# A helical minibinder against a TnsA endonuclease domain protein

A tyrosine near the end of the target chain, ringed by binder side chains, is the landmark of this site. The target is a bacterial TnsA endonuclease N-terminal domain-containing protein, and the binder is a 64-residue design with three helices. Nothing here has been tested at the bench: structures and binding effects are all computed.

Target sequence: MSDETPTFSYYRGTKQPSFATRTELEAAKLFDYHRIAWEYEPRTFILEQDERGNIVEAFTPDFFLPDLDLFVEVTEMKQSLVTAKNRKVRRLREMYPDVRIKLFYRKDFVRMAHKYDL

Starting binder: SREERVEREFQRIMAKLRRIRRRYPDISVADLLFPAIILVEQAAAKGFHFPPRAYDEFMRFLRQ

In silico complex, binder last:
Amino acid sequence: MSDETPTFSYYRGTKQPSFATRTELEAAKLFDYHRIAWEYEPRTFILEQDERGNIVEAFTPDFFLPDLDLFVEVTEMKQSLVTAKNRKVRRLREMYPDVRIKLFYRKDFVRMAHKYDL
Amino acid sequence: SREERVEREFQRIMAKLRRIRRRYPDISVADLLFPAIILVEQAAAKGFHFPPRAYDEFMRFLRQ
């Protein structure tokens, strides 16, 4: 109730975000709490066109972090669905080599803490 | 003092971030951002709350 319209201090997009999932909302809160400037779905990339030039596949990353020049795609999915998003991210990197993007899964924090001895 | 403890915790976090960069010299900003967030959250769980300029310093480090 008290957070029906949360105040985001570090949001830098041009329109009020309309989060599609709770995972996206949680990521926005994470960036905002840590004072990281962020934009929501600011750009759609064309990933595939058919032989006639029609757009067959496009991808809109969840976030852009302008201070870091970094797109972020947030997920709570495992295995097969993560594999599909990994494919979209790979295609994005191939077609747009200057774009930096990270697929982020918040439950990986435990794994990252061990990997980097945090 | 409390301020000295917060500064020590901040320097502990920075030391860990520098160690990660030394161990993984080609680490991208994307791969370093989330370890930084984890460390700040661990500090918050212990009761440390950093001033705004500390976050400026984290961002400056990540952009290097």
């Amino acid at each position: 109730m008290s957070d029906e319209t949360p105040t985001f201090s570090y949001y830098r997009g041009t329109k009020q975000p309309s989060f599609a999932t709770r995972t996206e909302l949680e990521a926005a809160k994470l960036f905002d709490y840590h004072r990281i400037a962020w934009e929501y779905e600011p750009r759609t990339f064309i990933l595939e066109q058919d032989e006639r030039g029609n757009i067959v596949e496009a991808f809109t990353p969840d976030f852009f972090l302008p201070d870091l020049d970094l797109f972020v795609e947030v997920t709570e999915m495992k295995q097969s669905l993560v594999t599909a998003k990994n494919r979209k991210v790979r295609r994005l990197r191939e077609m747009y080599p200057d774009v930096r993007i990270k697929l982020f899964y918040r439950k990986d924090f435990v794994r990252m803490a061990h990997k980097y001895d945090l | 003092s409390r301020e000295e403890r917060v500064e020590r915790e901040f320097q502990r976090i920075m030391a860990k971030l520098r160690r990660i960069r030394r161990r993984y010299p080609d680490i991208s900003v994307a791969d370093l951002l989330f370890p930084a967030i984890i460390l700040v959250e661990q500090a918050a769980a212990k009761g440390f709350h950093f001033p705004p300029r500390a976050y400026d310093e984290f961002m400056r480090f990540l952009r290097q």

Binder helix 1 and the following loop meet that tyrosine, Tyr116. Helix 2 crosses a hydrophobic patch around target Phe104, Phe109 and Met112, while helix 3 lies by target His34, Arg35 and Asp67. Each mutant is built on and compared with the parent, the best binder so far.

## Around target Tyr116, Leu68 and His34

Predicted binding, given V29Q, P35F, Y55V and M59N, drops sharply. In the parent, binder Val29 and Met59 rest on target Leu68, Pro35 on target Tyr116 and Leu118, and Tyr55 on target His34 and Arg35. The mutant cannot be placed reliably. Amides may suit the leucine poorly, and phenylalanine may crowd the proline's spot.

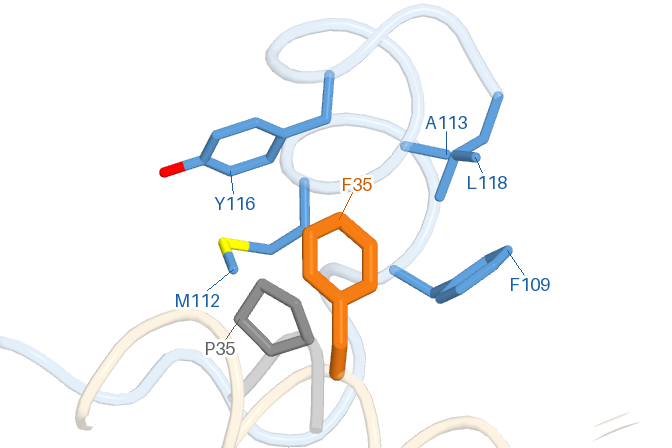
P35F beside target Met112, Tyr116 and Leu118, with the old side chain gray, the new one orange and target residues blue. Each close-up shows one of several predicted models, with close polar atoms joined by dashes; the description keeps to bonds found in a majority of the models.

In silico, I20L, V29M and L33M should greatly lower affinity. Binder Ile20 originally touches target Tyr116, while Val29 and Leu33 cover target Leu68. No dependable complex emerges. All three replacements are hydrophobic, which suggests that shape matters too.

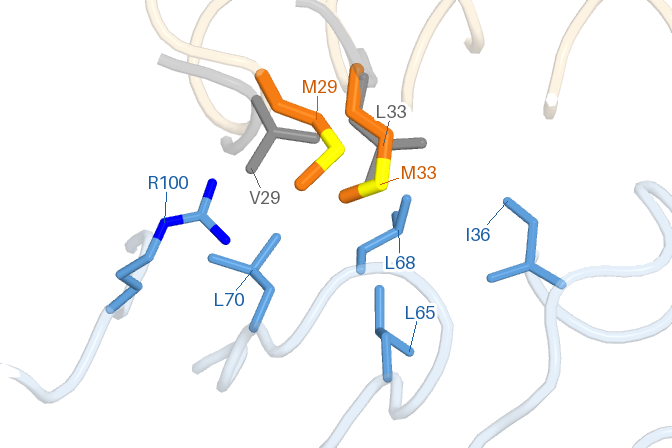
L33M and V29M near target Leu65, Leu68 and Leu70.

With R19Q, I38V, L39K and E41K, the modelled hold on the target is much looser. The mutations remove the charges that pair binder Arg19 with target Asp117 and binder Glu41 with target Arg106. They also alter Ile38 and Leu39, both binder contacts for target Leu118. The new arrangement is uncertain, though a lysine facing target Arg106 could be repelled.

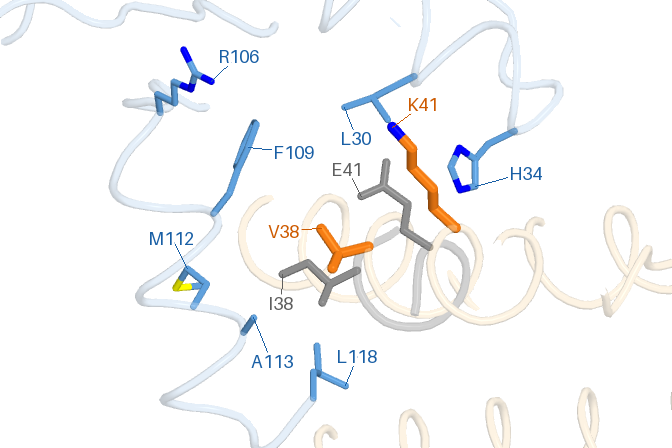
E41K and I38V with target His34, Arg106, Phe109 and Met112.

Set against the parent, the R19L, Y24I, L33Q mutant is predicted to bind far worse. Leucine cannot reproduce binder Arg19's hydrogen bonds to the backbone of target Tyr116 and Asp117. The binder also gives up an aromatic neighbour for target Tyr116 and a nonpolar one for target Leu68. Without a trustworthy pose, any of these could be responsible.

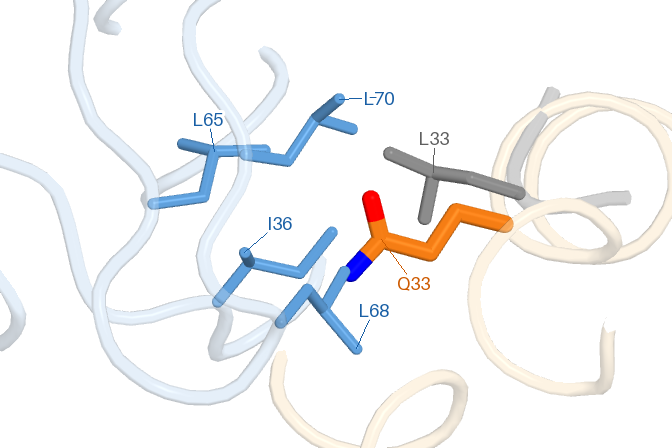
L33Q, laid onto the parent's pose, near target Ile36, Leu65 and Leu68.

The model suggests that K16R, E41Q, Q42R and P52A leave affinity far lower than before. In the parent, binder Lys16 hydrogen-bonds to the backbone of target Asp117, and Glu41 engages target His34 and Arg106. Binder Gln42 and Pro52 only graze the surface. Losing the glutamate's charge may contribute, but the mutant's position is unresolved.

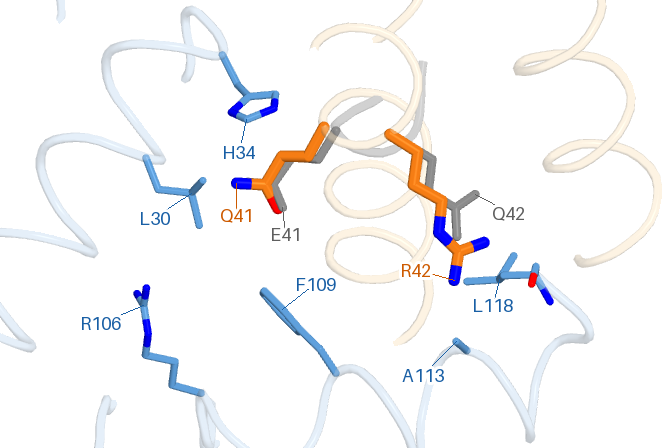
E41Q and Q42R with target His34, Arg106 and Leu118.

Given P35V, A36L, Y55F and M59R, predicted binding rises. Binder Val35 and Phe55 keep their predecessors' partners, Leu36 has no stable contact, and Arg59 only brushes target Arg35 and Asp67, giving up the methionine's packing. The gains lie elsewhere: binder Tyr24 hydrogen-bonds to the backbone of target Lys115, and binder Asp31 meets target Met112 and hydrogen-bonds to Tyr116. Binder Glu41 lets go of target His34. Replacing a proline may let helix 2 settle differently, although no mutation is isolated. This mutant becomes the parent.

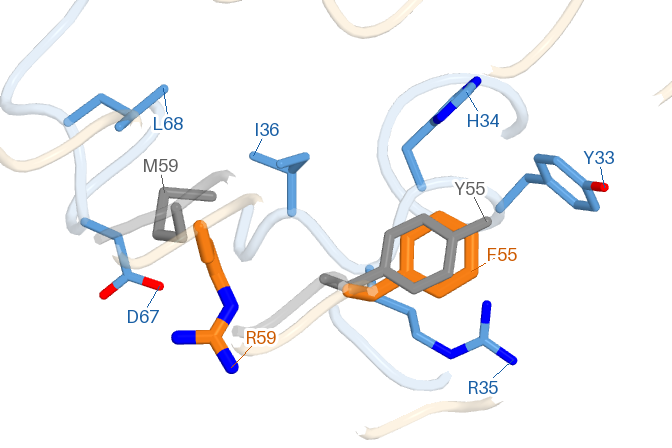
M59R and Y55F beside target His34, Arg35 and Asp67.

## The Phe104 patch and its flanks

Y24H, F34L and A44R should, by computation, lower affinity substantially. Binder His24 stays against target Tyr116 but lacks the bond to Lys115. Binder Leu34 keeps target Phe104 and Met112 while losing Lys102 and Phe109. A new hydrogen bond from binder Arg44 to target Tyr33 apparently does not compensate.

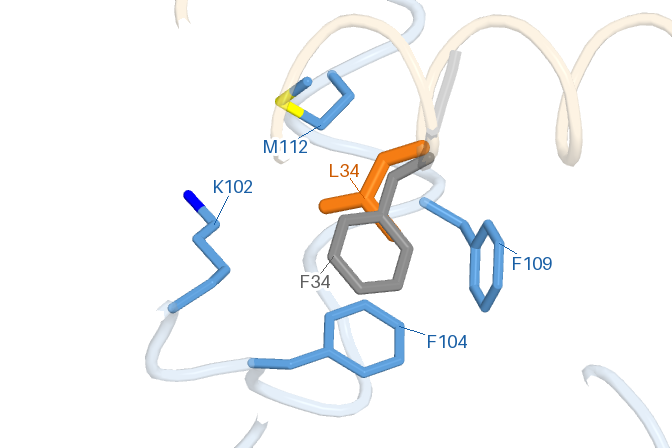
F34L among target Lys102, Phe104, Phe109 and Met112.

The mutations I20Y, F34A, L39Y and R63G make the predicted hold much looser. Alanine probably leaves bare much of the patch that binder Phe34 covers, and glycine cannot form binder Arg63's salt bridge to target Asp67. The tyrosines add bulk where the parent meets target Tyr116 and Leu118. No reliable structure is available to check these readings.

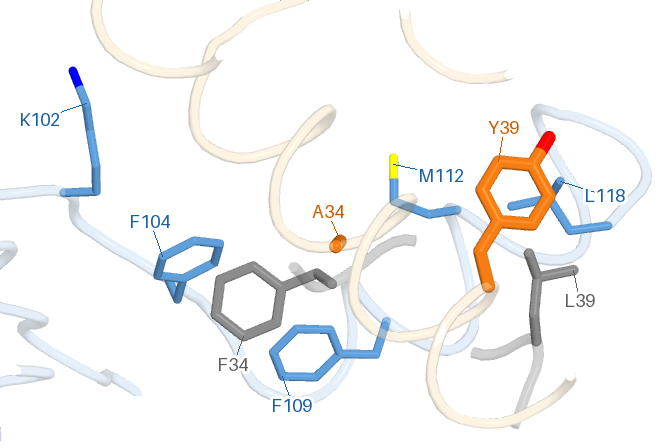
F34A and L39Y with target Phe104, Phe109, Met112 and Leu118.

The Y24E, D31M, F34A mutant is judged by the model to bind far worse than the parent. Besides trimming binder Phe34, it removes the Tyr24 ring from beside target Tyr116. Methionine also cannot replace binder Asp31's salt bridge to target Lys102 or its hydrogen bond to Tyr116. These are plausible costs, but the docking is uncertain.

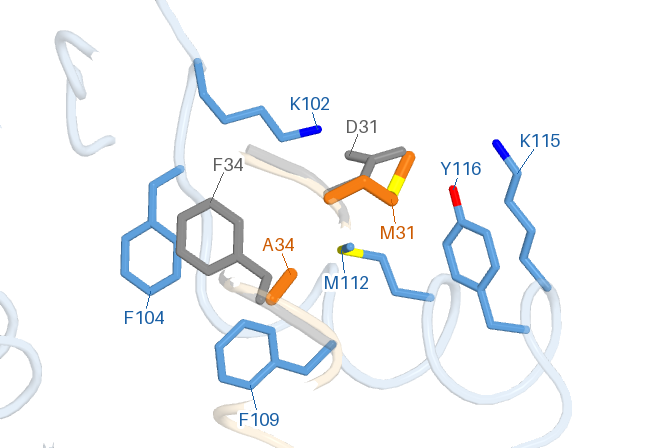
D31M and F34A, overlaid on the parent's pose, with target Lys102, Phe104 and Tyr116.

Modelling suggests that I27V, V29S, V35I and P52A leave affinity lower than before. Binder Val27 and Ile35 retain the parent's partners, and Ala52 sheds only a marginal contact. Binder Ser29 trades packing against target Leu68 for a hydrogen bond to Arg100, while binder Asp31 stops packing against target Tyr116. The lost packing may outweigh the polar gain.

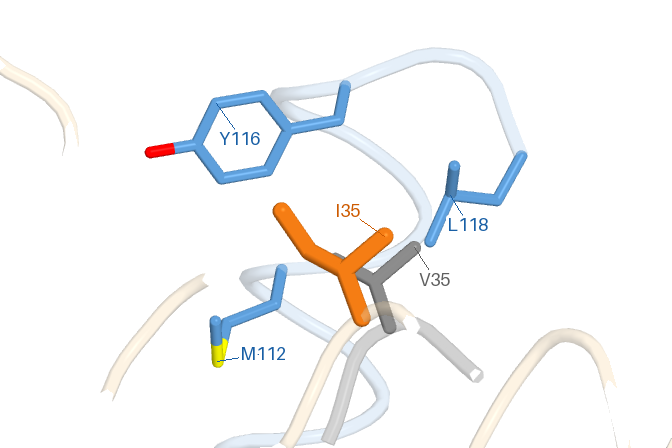
V35I against target Met112, Tyr116 and Leu118.

Computed binding, given Q42R, A44R, F55R and R59I, drops. Binder Arg42 hydrogen-bonds to the backbone of target Leu118, and Arg44 to target Tyr33. Binder Arg55 leaves target His34 and forms a salt bridge with Asp67, which binder Ile59 also touches. The binder loses Leu39's contact with target Leu118 and Glu41's salt bridge, but with so many gains, the contacts do not readily explain the decline.

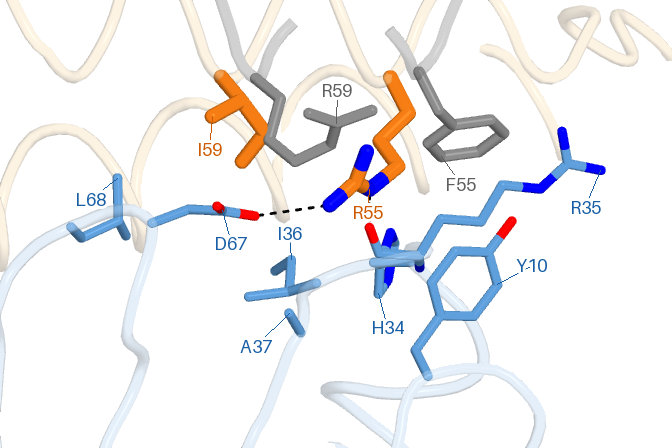
F55R and R59I near target Tyr10, His34, Arg35 and Asp67.

In silico, L33I, F34Y and F55Q should cut affinity severely. Binder Tyr34 hydrogen-bonds to the backbone of target Tyr105 and reaches Asp108, but leaves Lys102. Binder Ile33 exchanges target Ile36 for Phe104, and binder Gln55 loses target His34. Burying the tyrosine's hydroxyl may cost more than its bond returns, though the other mutations could matter as much.

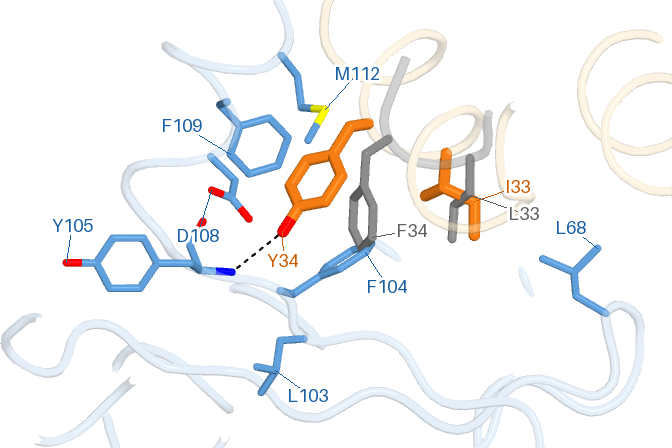
F34Y and L33I with target Leu68, Phe104, Tyr105 and Asp108.

After V29L, A30S, F34I and E41R, the expected grip on the target is far looser. Binder Leu29 still meets target Leu68, but Ser30 loses target Leu70, and Ile34 reaches only target Phe104 and Met112. Reversing the charge at binder position 41 ends the salt bridge with target Arg106. Thinner packing and like charges may both contribute.

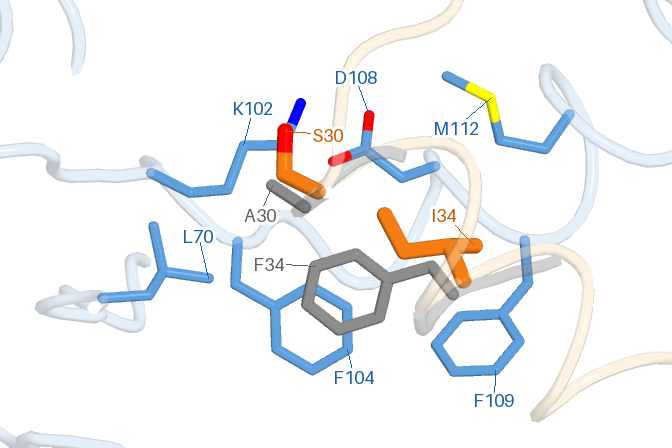
F34I and A30S beside target Leu70, Lys102, Phe104 and Met112.

Compared with the parent, the I27A, F34Y, V40P, E41A mutant has far worse predicted binding. Binder Ala27 still touches target Tyr116, and Tyr34 now hydrogen-bonds to target Asp108. Binder Pro40 hardly reaches target His34, against which the valine sat, and the salt bridges to target Arg106 and Asp67 disappear. Proline lacks a backbone NH and may distort helix 2.

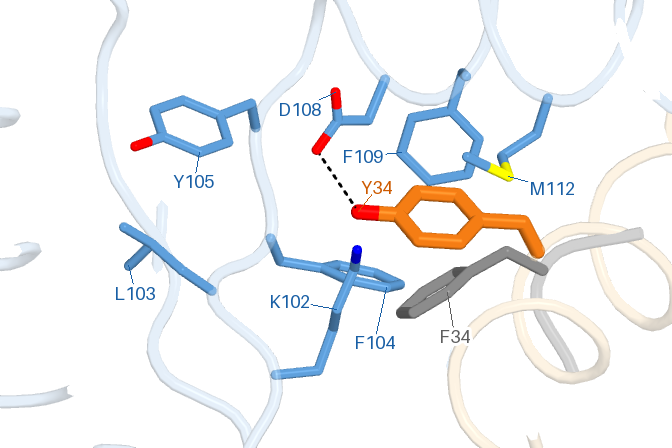
F34Y among target Phe104, Asp108, Phe109 and Met112.

## Along helix 2 and the adjoining loop

The model suggests that V35P, E41L, F55Y and R63K leave affinity much lower. Binder positions 35 and 55 revert to their starting residues, possibly undoing the earlier gain. Leucine cannot pair with target Arg106 as the glutamate does, whereas lysine preserves the charge facing target Asp67. The mutant finds no convincing placement, so the cause stays open.

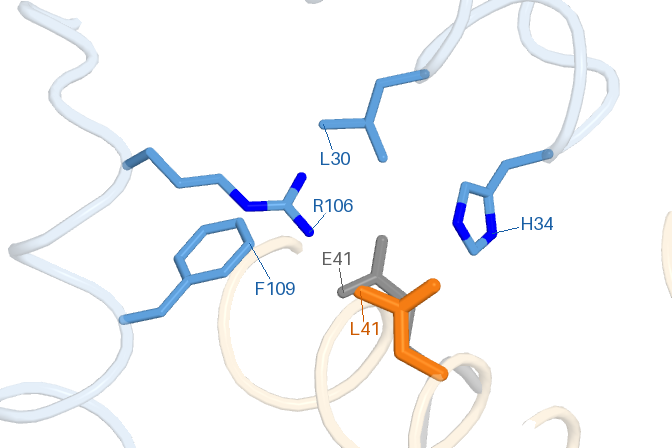
E41L, superimposed on the parent's pose, near target Leu30, His34, Arg106 and Phe109.

Predicted binding, given L32K, Q42R and A44R, rises sharply. Where the old residues made only glancing contact, binder Arg42 hydrogen-bonds to the backbone of target Leu118 and binder Arg44 lies against target Tyr33. Binder Leu33 and Ile37 gain target Phe104, and Ile38 gains target Met112, although the salt bridge to target Arg106 is lost. Binder Lys32, like the leucine it replaces, has no lasting target contact, so any effect is probably indirect. Both arginines also appeared in the unfavorable mutant with F55R and R59I, so those mutations may have masked a benefit, or L32K may be important. All three mutations pass into the new parent.

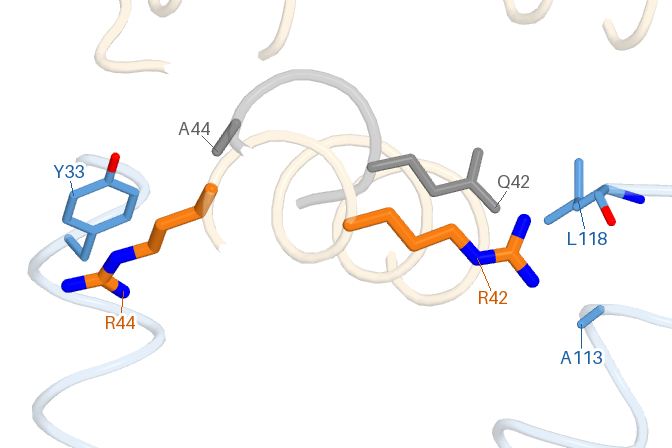
Q42R and A44R with target Tyr33, Ala113 and Leu118.

In silico, D26G, F34L and R63K should leave affinity about level. Binder position 26 stays clear of the target, and Lys63 picks up a contact with target Asp67. Binder Leu34 loses target Lys102 and Asp108 but keeps Phe104, Met112 and, unlike in the earlier F34L mutant, Phe109. That coverage may be enough in this background. The parent is retained.

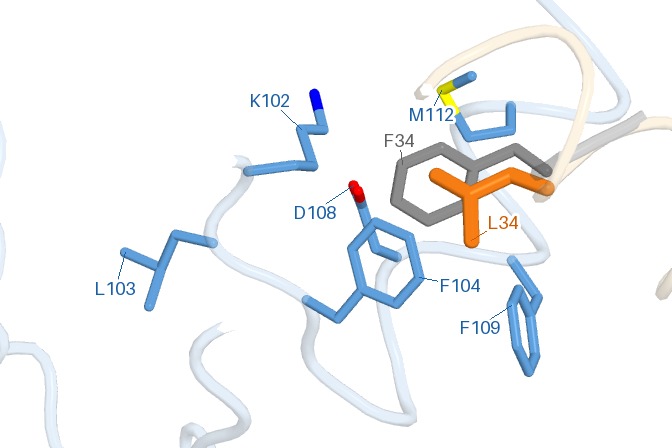
F34L beside target Phe104, Asp108, Phe109 and Met112.

## The whole interface

The best design combines P35V, A36L, Y55F and M59R with L32K, Q42R and A44R. It is predicted to bind far better than the starting binder, and its interface is modelled with confidence.

Final binder: SREERVEREFQRIMAKLRRIRRRYPDISVADKLFVLIILVERARAKGFHFPPRAFDEFRRFLRQ

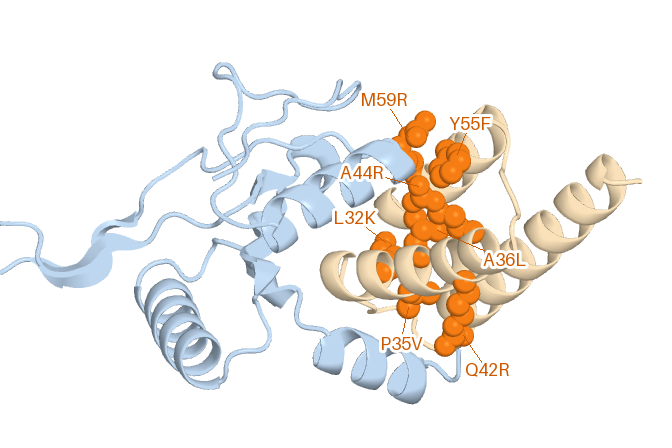
The final complex, with the target pale blue, the binder pale orange and side chains that differ from the start as orange spheres.

The predictions favor a hydrophobic face on helix 2, where binder Leu33, Phe34, Ile37 and Ile38 together cover target Phe104, Phe109 and Met112. Phenylalanine is the best-supported choice at binder position 34, with leucine tolerated in one setting. On either side, nonpolar binder Val29 and Ala30 meet target Leu68 and Leu70, and binder Val35 and Leu39 meet target Leu118.

Around target Tyr116, they favor packing from binder Ile20, Tyr24, Ile27 and Val35, with hydrogen bonds from Arg19 and Asp31. That aspartate also pairs with target Lys102 and Lys115. At the edges, binder arginines 42, 44 and 59 reach target Leu118, Tyr33 and Arg35 respectively, and aromatic binder Phe55 rests on target His34. The salt bridge to target Arg106 appears dispensable, although every mutant replacing binder Glu41 fares poorly.

Because the mutations come in groups, the cautions are tentative. The predictions disfavor combinations that put alanine, isoleucine or tyrosine at binder position 34, proline at 35 or 40, or strongly polar side chains at 29, 33, 39 or 55, even when these bring new hydrogen bonds.